The target was ribonuclease P protein component 4 from Nitrososphaerota, a subunit of the enzyme that matures the 5′ ends of transfer RNAs. The site comprised a long N-terminal helix bearing both charged and nonpolar side chains, a shorter helix, and a largely hydrophobic patch of strands and loops.

Target sequence: MKPGAKIVAMERMQILIESAVRNAKSNPILAERHAALARRISSRHKIRMPYHLRMVFCKKCKLFIAPGVNSRFRLGGTPKSVKITCNLCGHTYRKML

Starting antibody Fv: VH: QVQLQESGPGLVKPSETLSLTCTVSGFSDDFKLWHWVRQAPGKGLEWLGVIFYAGIALYNTPFTSRLTISVDTSKNQFSLKLSSVTAADTAVYYCARMLAYSFDHWGQGTLVTVSS VL: EIVLTQSPDFQSVTPKEKVTITCRASQSVSSYLHWYQQKPDQSPKLLIKHASYLQSGIPSRFSGSGSGTDFTLTINSLEAEDAATYYCQQMYGLSATFGQGTKLEIK

In silico complex, binder last:
């Protein structure tokens, strides 16, 4: 049995983003490579990256931003949201949860 | 091999806080998408919420005022606290790993009974 | 919230027969619909992911189909060990929901 190419791509994207976040502090070069590969998989297969995975890319400058490393994530007010500050470009924005 | 194990008290009094921990083994990393799901006796599965990396959680709407999910990356553990419990919260509680929107790994489940 | 409604709630079936279970979503979930098997006193087990893709280790007698709002799980030649409760699940949006379950028993 083989999953479709789209399903495999989605699984790979999640694994890569998880690896990128895990390595962001200790091995930032590897983290950037894995985040970039996940984005390339998304564009190559024309699959919109899942919402919760897209949060690791700055809305404005599009660069990889790991919480607590090169960005700050804080819970917002009502309705549920997260406030993201990218320390790379300075942009602050909200993502609705 | 990733394994999930729920732990915590099996009996909780009404109006108190239910507290559970899920321990992840098999050297999985600390930034997985971990979920809590419960099942009342004889009933179906009910999704409670998920925790993302960096402690960001999403909760099923009925639970937003009572539920807290948190993670301790140093212990490969994540936890659930459900406040102000009633008999309706009696259930088997599962932790589960999501991969690409499906739950491919489940803990064995732990029964929590809410009773005086 | 996306509601998943399964049919039937219960079915008593004869071994070797074909069994069909349906799941209807209150709004489109594309192909993001998954199926689980749960035997008494056990955790759910992933059978089918993304409507039609069999999870590793699951027998080929299980298959899934559908897209959008209407989905089907099929067991082509029922075995005695397939007596269980079956659930569909989605997480197309921000939250997951499960169908109410379909219990299969062996006649």
């Amino acid at each position: 049995m083989k999953p479709g190419a789209k399903i495999v791509a989605m699984e790979r994207m999640q694994i890569l983003i998880e690896s990128a976040v895990r390595n962001a502090k200790s091995n930032p070069i590897l983290a950037e490579r894995h985040a970039a590969l996940a984005r390339r998989i998304s564009s190559r297969h024309k699959i919109r990256m899942p919402y919760h995975l897209r949060m690791v890319f700055c809305k404005k400058c599009k660069l990889f931003i790991a919480p607590g490393v090169n960005s700050r994530f804080r819970l917002g007010g009502t309705p549920k949201s997260v406030k993201i500050t990218c320390n790379l470009c300075g942009h602050t924005y909200r993502k609705m949860l | 091999q990733v394994q999930l194990q729920e732990s915590g008290p099996g009996l909780v009094k009404p109006s108190e806080t239910l507290s559970l921990t899920c321990t992840v083994s098999g050297f999985s990393d600390d930034f997985k998408l971990w979920h809590w799901v419960r099942q009342a006796p004889g009933k179906g599965l009910e999704w409670l919420g998920v925790i993302f990396y960096a402690g960001i959680a999403l909760y099923n709407t009925p639970f937003t005022s009572r539920l807290t999910i948190s993670v301790d990356t140093s212990k490969n553990q994540f936890s659930l606290k459900l406040s102000s419990v009633t008999a309706a919260d009696t259930a088997v509680y599962y932790c589960a790993r999501m991969l690409a929107y499906s739950f491919d790994h489940w803990g064995q489940g732990t029964l929590v009974t809410v009773s005086s | 919230e996306i509601v998943l409604t399964q049919s039937p709630d219960f079915q008593s079936v004869t071994p070797k027969e074909k069994v069909t279970i349906t799941c209807r979503a209150s709004q489109s979930v594309s192909s993001y619909l998954h199926w689980y098997q749960q035997k008494p006193d056990q955790s759910p087990k992933l059978l089918i992911k993304h409507a039609s893709y069999l999870q590793s280790g699951i027998p080929s007698r299980f298959s899934g189909s559908g897209s959008g709002t209407d989905f089907t799980l099929t067991i082509n030649s029922l075995e005695a060990e397939d007596a269980a409760t079956y659930y569909c699940q989605q997480m197309y949006g921000l939250s997951a929901t499960f169908g109410q379950g379909t219990k299969l028993e062996i006649k």

All structures and outcomes described here came from computation, and no affinity was measured. Antibody residues carry the prefix H: (heavy chain) or L: (light chain), and unprefixed residues belong to the target. Numbering is sequential along each chain.

In the starting model, CDR-H3 lay against M10, E11 and Q14 of the long helix, flanked by salt bridges from L:K49 to E11 and from H:K32 to E18. CDR-H2 covered M55, V56, P67 and F73. Each mutant was built from, and compared with, the best design so far.

The first mutant, H:L99W in CDR-H3, was predicted to bind more weakly. The leucine had rested against E11 and Q14, whereas with tryptophan the complex could not be modelled reliably. The indole may have been too bulky to lie along the helix.

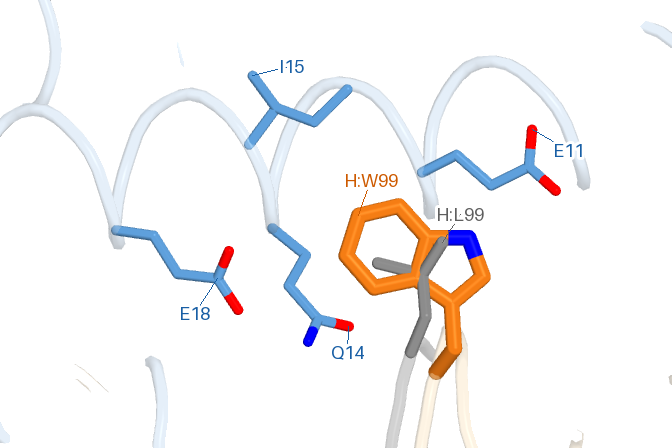
H:L99W is shown with E11, Q14, I15 and E18, with the old side chain gray, the new one orange and target residues blue. The close-ups each come from a single predicted structure, whose polar contacts are dashed; the discussion ignores those that don't recur across predictions.

H:A57L in CDR-H2 left predicted binding about the same. Alanine had made no lasting contact, and leucine only grazed L75, K80 and L97, while H:L33 lost its contact with H52. The starting design was retained.

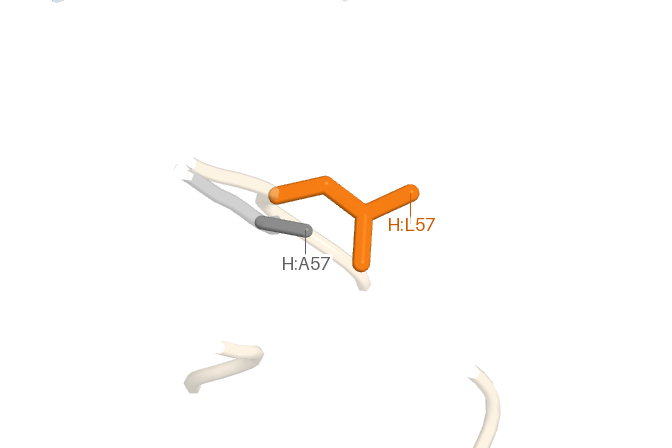
H:A57L is shown with no target residue near enough to draw.

H:A54V + L:G93R was predicted to boost binding greatly. In CDR-H2, valine kept the alanine's contact with P67 and added F73, and nearby H:I56 gained L75. In CDR-L3, arginine lay against Y51, where glycine had made no stable contact, although L:Y53 lost P3. Both larger side chains plausibly buried more aromatic surface, but their contributions could not be separated here. This mutant became the best design so far.

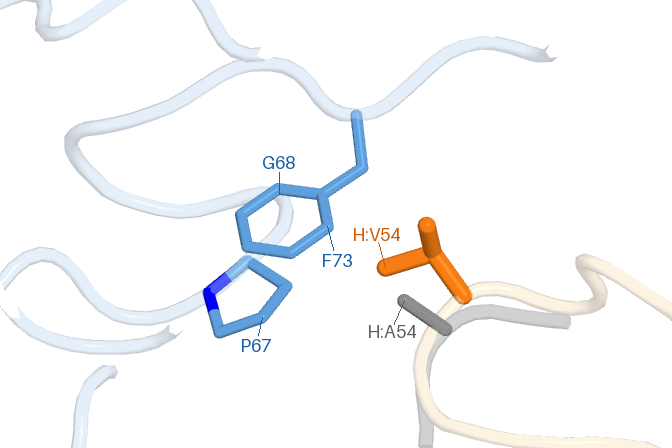
H:A54V is shown beside P67, G68 and F73.

The mutant H:D30Q + L:L94D was computed to be roughly neutral and was not kept. In CDR-H1, glutamine removed a negative charge near E18 and brushed R22. In CDR-L3, aspartate exchanged the leucine's contact with H52 for one with Y51 and a salt bridge to R54. The antibody shifted, bringing H:V50 and H:F52 onto H52 but taking L:R93 off Y51, so gains and losses may have cancelled.

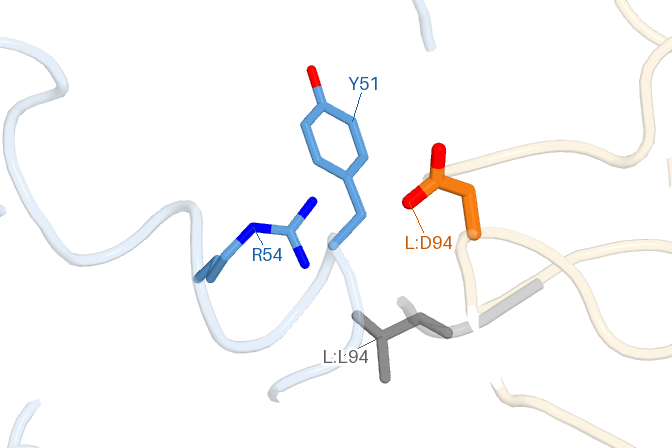
L:L94D is shown with Y51 and R54, the old binder superimposed on the new pose.

H:R97M, at the base of CDR-H3, was predicted to diminish binding sharply. Neither side chain engaged the target consistently; elsewhere, L:H50 gained M10 and H:I56 lost L75. These contacts did not explain so large an effect, though the arginine may have supported the loop's shape.

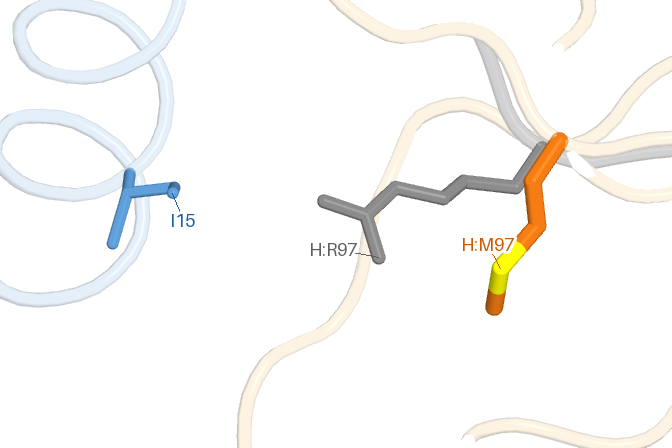
H:R97M is shown with I15.

L:R93Y was computed to be unfavorable. Tyrosine preserved the contact with Y51 and also reached L97, but H:V54 parted from P67. Extra contact in CDR-L3 may thus have come at a cost to the seating of CDR-H2.

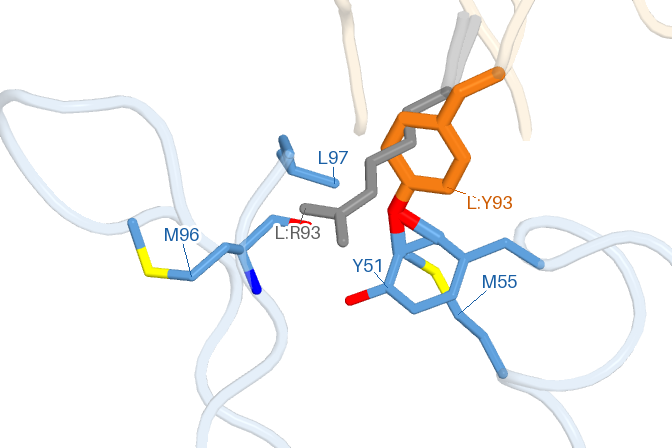
L:R93Y is shown among Y51, M55, M96 and L97.

With H:Y53N + H:Y101V, the antibody was predicted to bind far more weakly, and no dependable pose emerged. H:Y53 had hydrogen-bonded to the backbone of H52 and leaned on V56 and P67, while H:Y101 had covered P50. Shorter side chains probably could not span these distances, although either edit might have dominated.

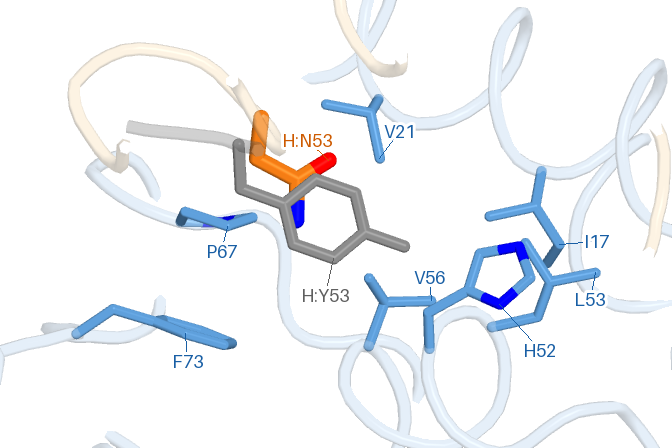
H:Y53N is shown with surrounding residues including H52, V56, P67 and F73.

H:D30Q + H:Y101R was computed to be strongly unfavorable and left the antibody's placement uncertain. Since H:D30Q had appeared in a neutral mutant, suspicion fell on H:Y101R, which replaced the ring against P50 with a flexible, charged group.

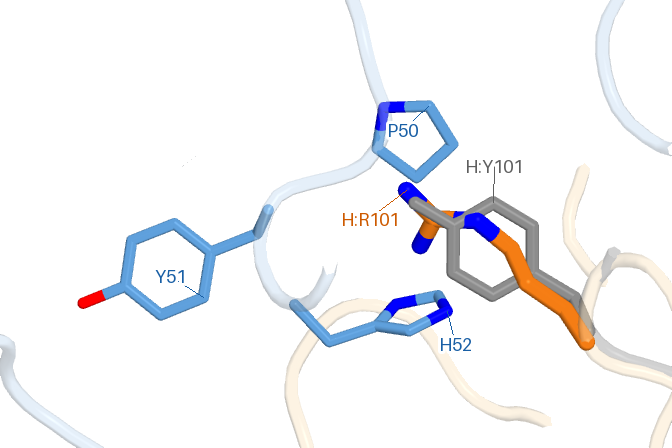
H:Y101R is shown near P50, Y51 and H52.

In CDR-H1, H:F31Y + H:L33V was predicted to diminish binding. Tyrosine settled against V21, whereas phenylalanine had only skimmed E18. Valine, however, made merely glancing contact with E18 and H52, where leucine had sat against H52. Its shorter reach may have outweighed any gain from the tyrosine.

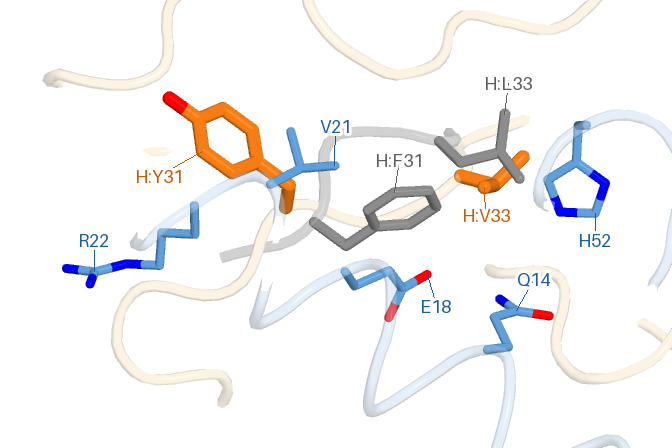
H:F31Y + H:L33V is shown with Q14, E18, V21, R22 and H52.

Much weaker binding was predicted for H:A100N + L:R93I, which yielded no trustworthy pose. The alanine had fitted against M10 and E11, its backbone hydrogen-bonded to Q14, and asparagine may have crowded this close approach. Removing the arginine from Y51 could also have contributed.

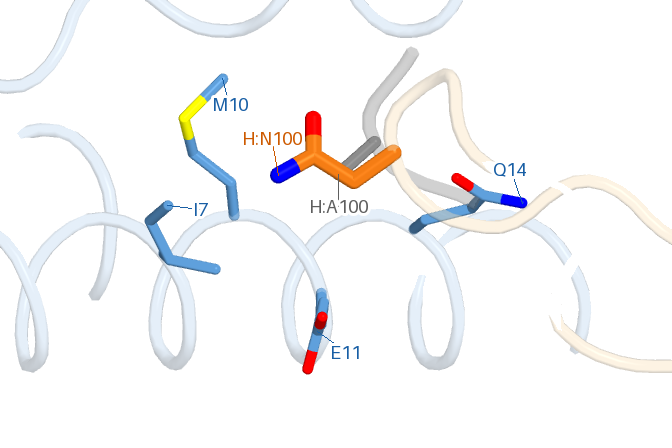
H:A100N is shown with I7, M10, E11 and Q14.

H:D30Y + H:Y59F made little difference to predicted binding and was set aside. H:Y30 removed the like charge near E18 but scarcely reached R22, and H:F59 in CDR-H2 gave up the tyrosine's faint contact with K80. Both positions appeared peripheral.

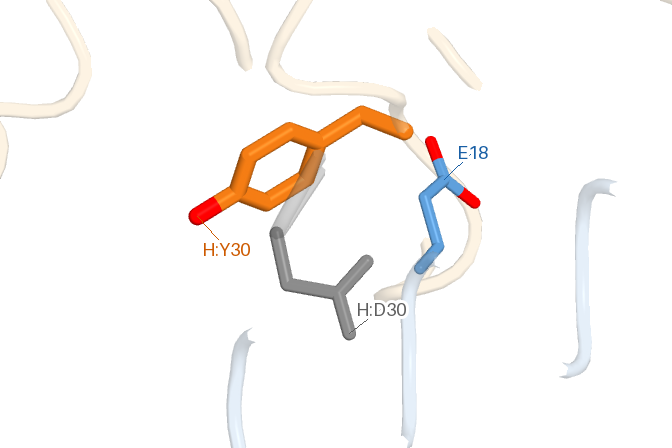
H:D30Y is shown with E18, the old binder overlaid on the new pose.

The pairing H:D30Y + L:R93G was computed to be unfavorable. Neither new residue held a stable contact, although L:L94 picked up Y51 and L97. As H:D30Y had been tolerated in the preceding mutant, losing the arginine against Y51 was the likelier cause.

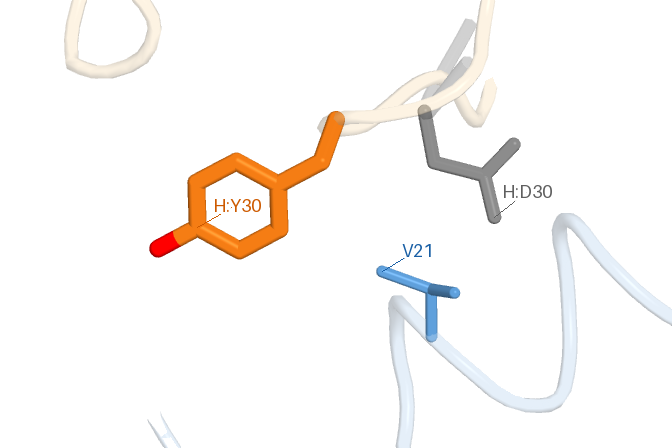
H:D30Y is shown with V21, the old binder aligned to the new pose.

The CDR-H3 mutant H:M98Q was predicted to bind more tightly. Glutamine kept the backbone hydrogen bond to Q14 but lacked the methionine's contact with H52. Meanwhile, H:Y101 gained a hydrogen bond to the backbone of Y51, and L:R93 reached M96. The benefit therefore seemed indirect, perhaps reflecting a resettling of the loops. This became the best design so far.

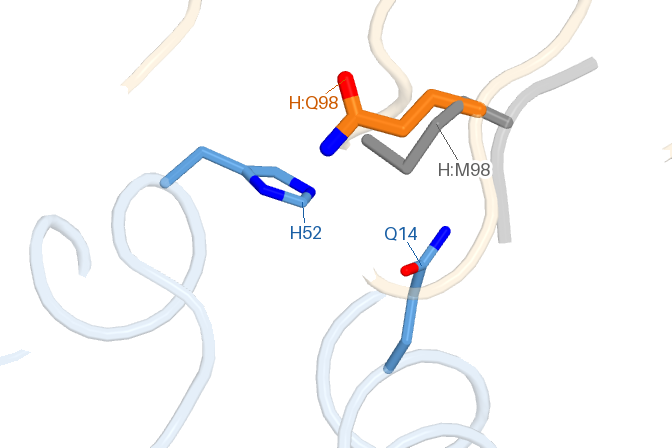
H:M98Q is shown with Q14 and H52.

H:F31Y + L:Y53V was computed to be favorable, and both edits were carried forward. H:Y31 added R22 to the phenylalanine's contact with V21. In CDR-L2, the compact valine retained G4 and I7 and added P3 at the start of the long helix. Either edit could have supplied the gain, and the result suggested that H:L33V had been the liability in the earlier pairing.

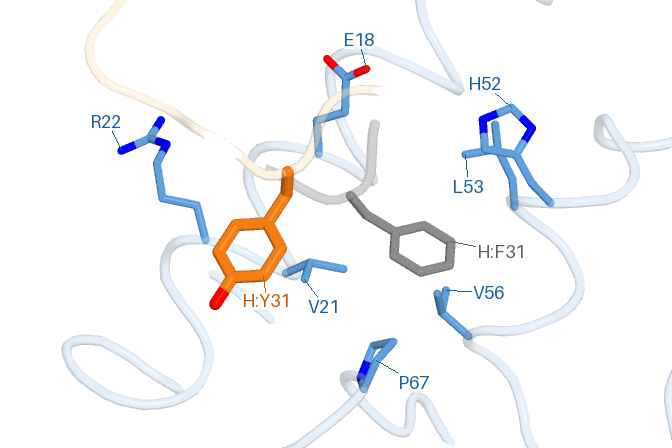
H:F31Y is shown with nearby residues including E18, V21 and R22.

H:Y31H + H:I56Y was predicted to diminish binding severely. Histidine left V21 and R22 for I15 and a hydrogen bond to E18, and H:K32 lost its salt bridge to that glutamate. Whereas isoleucine had spanned F73, R74 and L75, tyrosine engaged only F73, including a hydrogen bond to its backbone. H:Y53 gained V21, but H:V54 lost P67. The new hydrogen bonds apparently could not repay these losses.

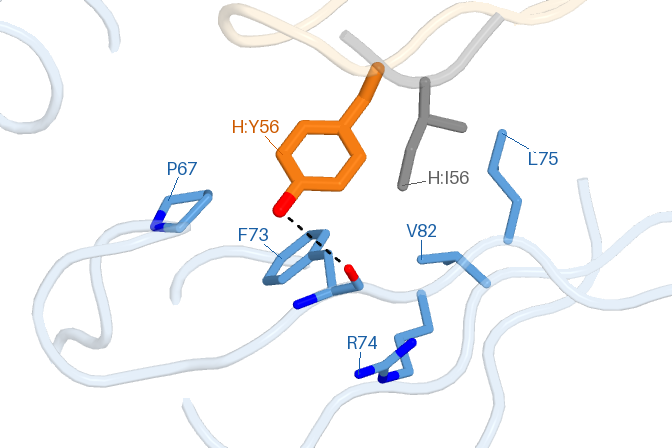
H:I56Y is shown with P67, F73, R74, L75 and V82.

The mutant H:Y31F + H:K32P was predicted to bind more weakly. The ring moved from V21 and R22 to E18, and H:D30 took up contact with R22. Proline abolished the lysine's packing and salt bridge with E18 and may also have constrained CDR-H1, though neither edit was tested alone.

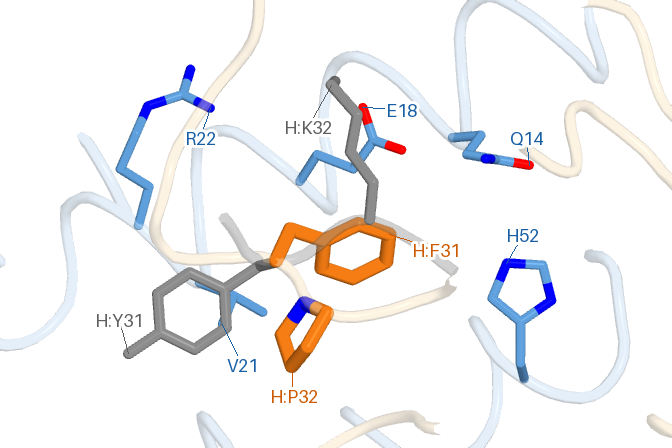
H:Y31F + H:K32P is shown with Q14, E18, V21, R22 and H52.

H:F52W in CDR-H2 was computed to be highly unfavorable. Tryptophan traded the phenylalanine's contact with L97 for H52, M55 and F73, while neighboring H:Y53 lost its hydrogen bond to H52 and its packing against H52 and V56. The larger ring seemed to have displaced a more valuable neighbor.

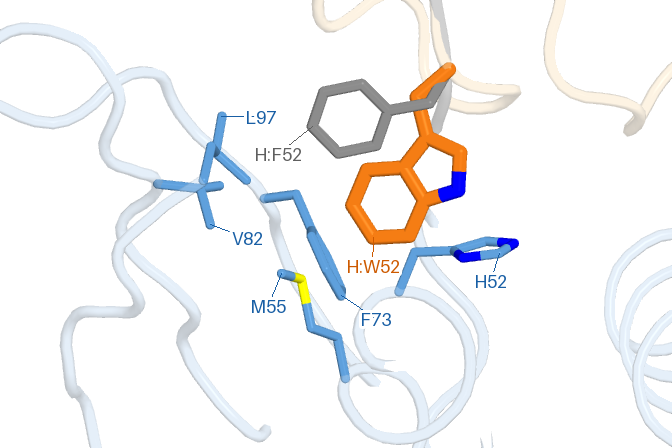
H:F52W is shown with H52, M55, F73, V82 and L97.

The best design overall carried H:F31Y + H:A54V + H:M98Q + L:Y53V + L:G93R. Its interface was modelled with confidence, and it was predicted to bind far more tightly than the starting antibody.

Final Fv: VH: QVQLQESGPGLVKPSETLSLTCTVSGFSDDYKLWHWVRQAPGKGLEWLGVIFYVGIALYNTPFTSRLTISVDTSKNQFSLKLSSVTAADTAVYYCARQLAYSFDHWGQGTLVTVSS VL: EIVLTQSPDFQSVTPKEKVTITCRASQSVSSYLHWYQQKPDQSPKLLIKHASVLQSGIPSRFSGSGSGTDFTLTINSLEAEDAATYYCQQMYRLSATFGQGTKLEIK

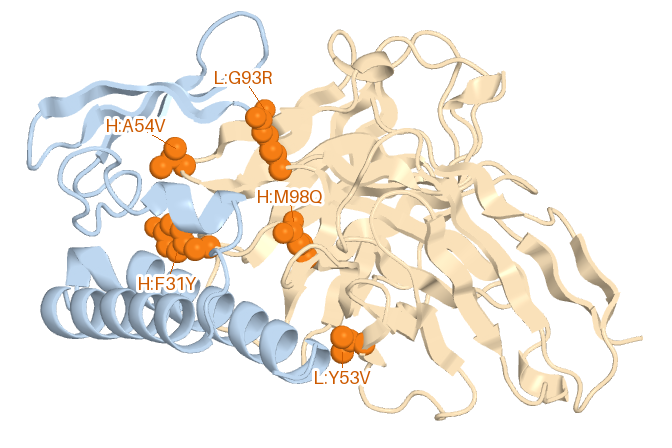
The final complex is shown with the target pale blue, the binder pale orange and the altered side chains as orange spheres.

Along the long helix, the predictions favored a close-fitting CDR-H3, with leucine at H:99, a small residue at H:100 and glutamine at H:98, the last two offering backbone hydrogen bonds to Q14. Lysines at L:49 and H:32 complemented E11 and E18, while compact L:V53 and aromatic H:Y31 covered the two ends. Around the short helix, the preferred design used tyrosines at H:53 and H:101 for both packing and hydrogen bonds to the target backbone, supported by H:L33 and L:R93. The strand and loop patch suited the nonpolar H:F52, H:V54 and H:I56.

The predictions argued against tryptophan at H:52 or H:99, tyrosine at L:93, and methionine in place of H:R97, despite that arginine's lack of stable target contact. Paired edits also cautioned against replacing the interface tyrosines, shortening H:L33, enlarging H:I56 or H:A100, and sacrificing the salt bridge to E18.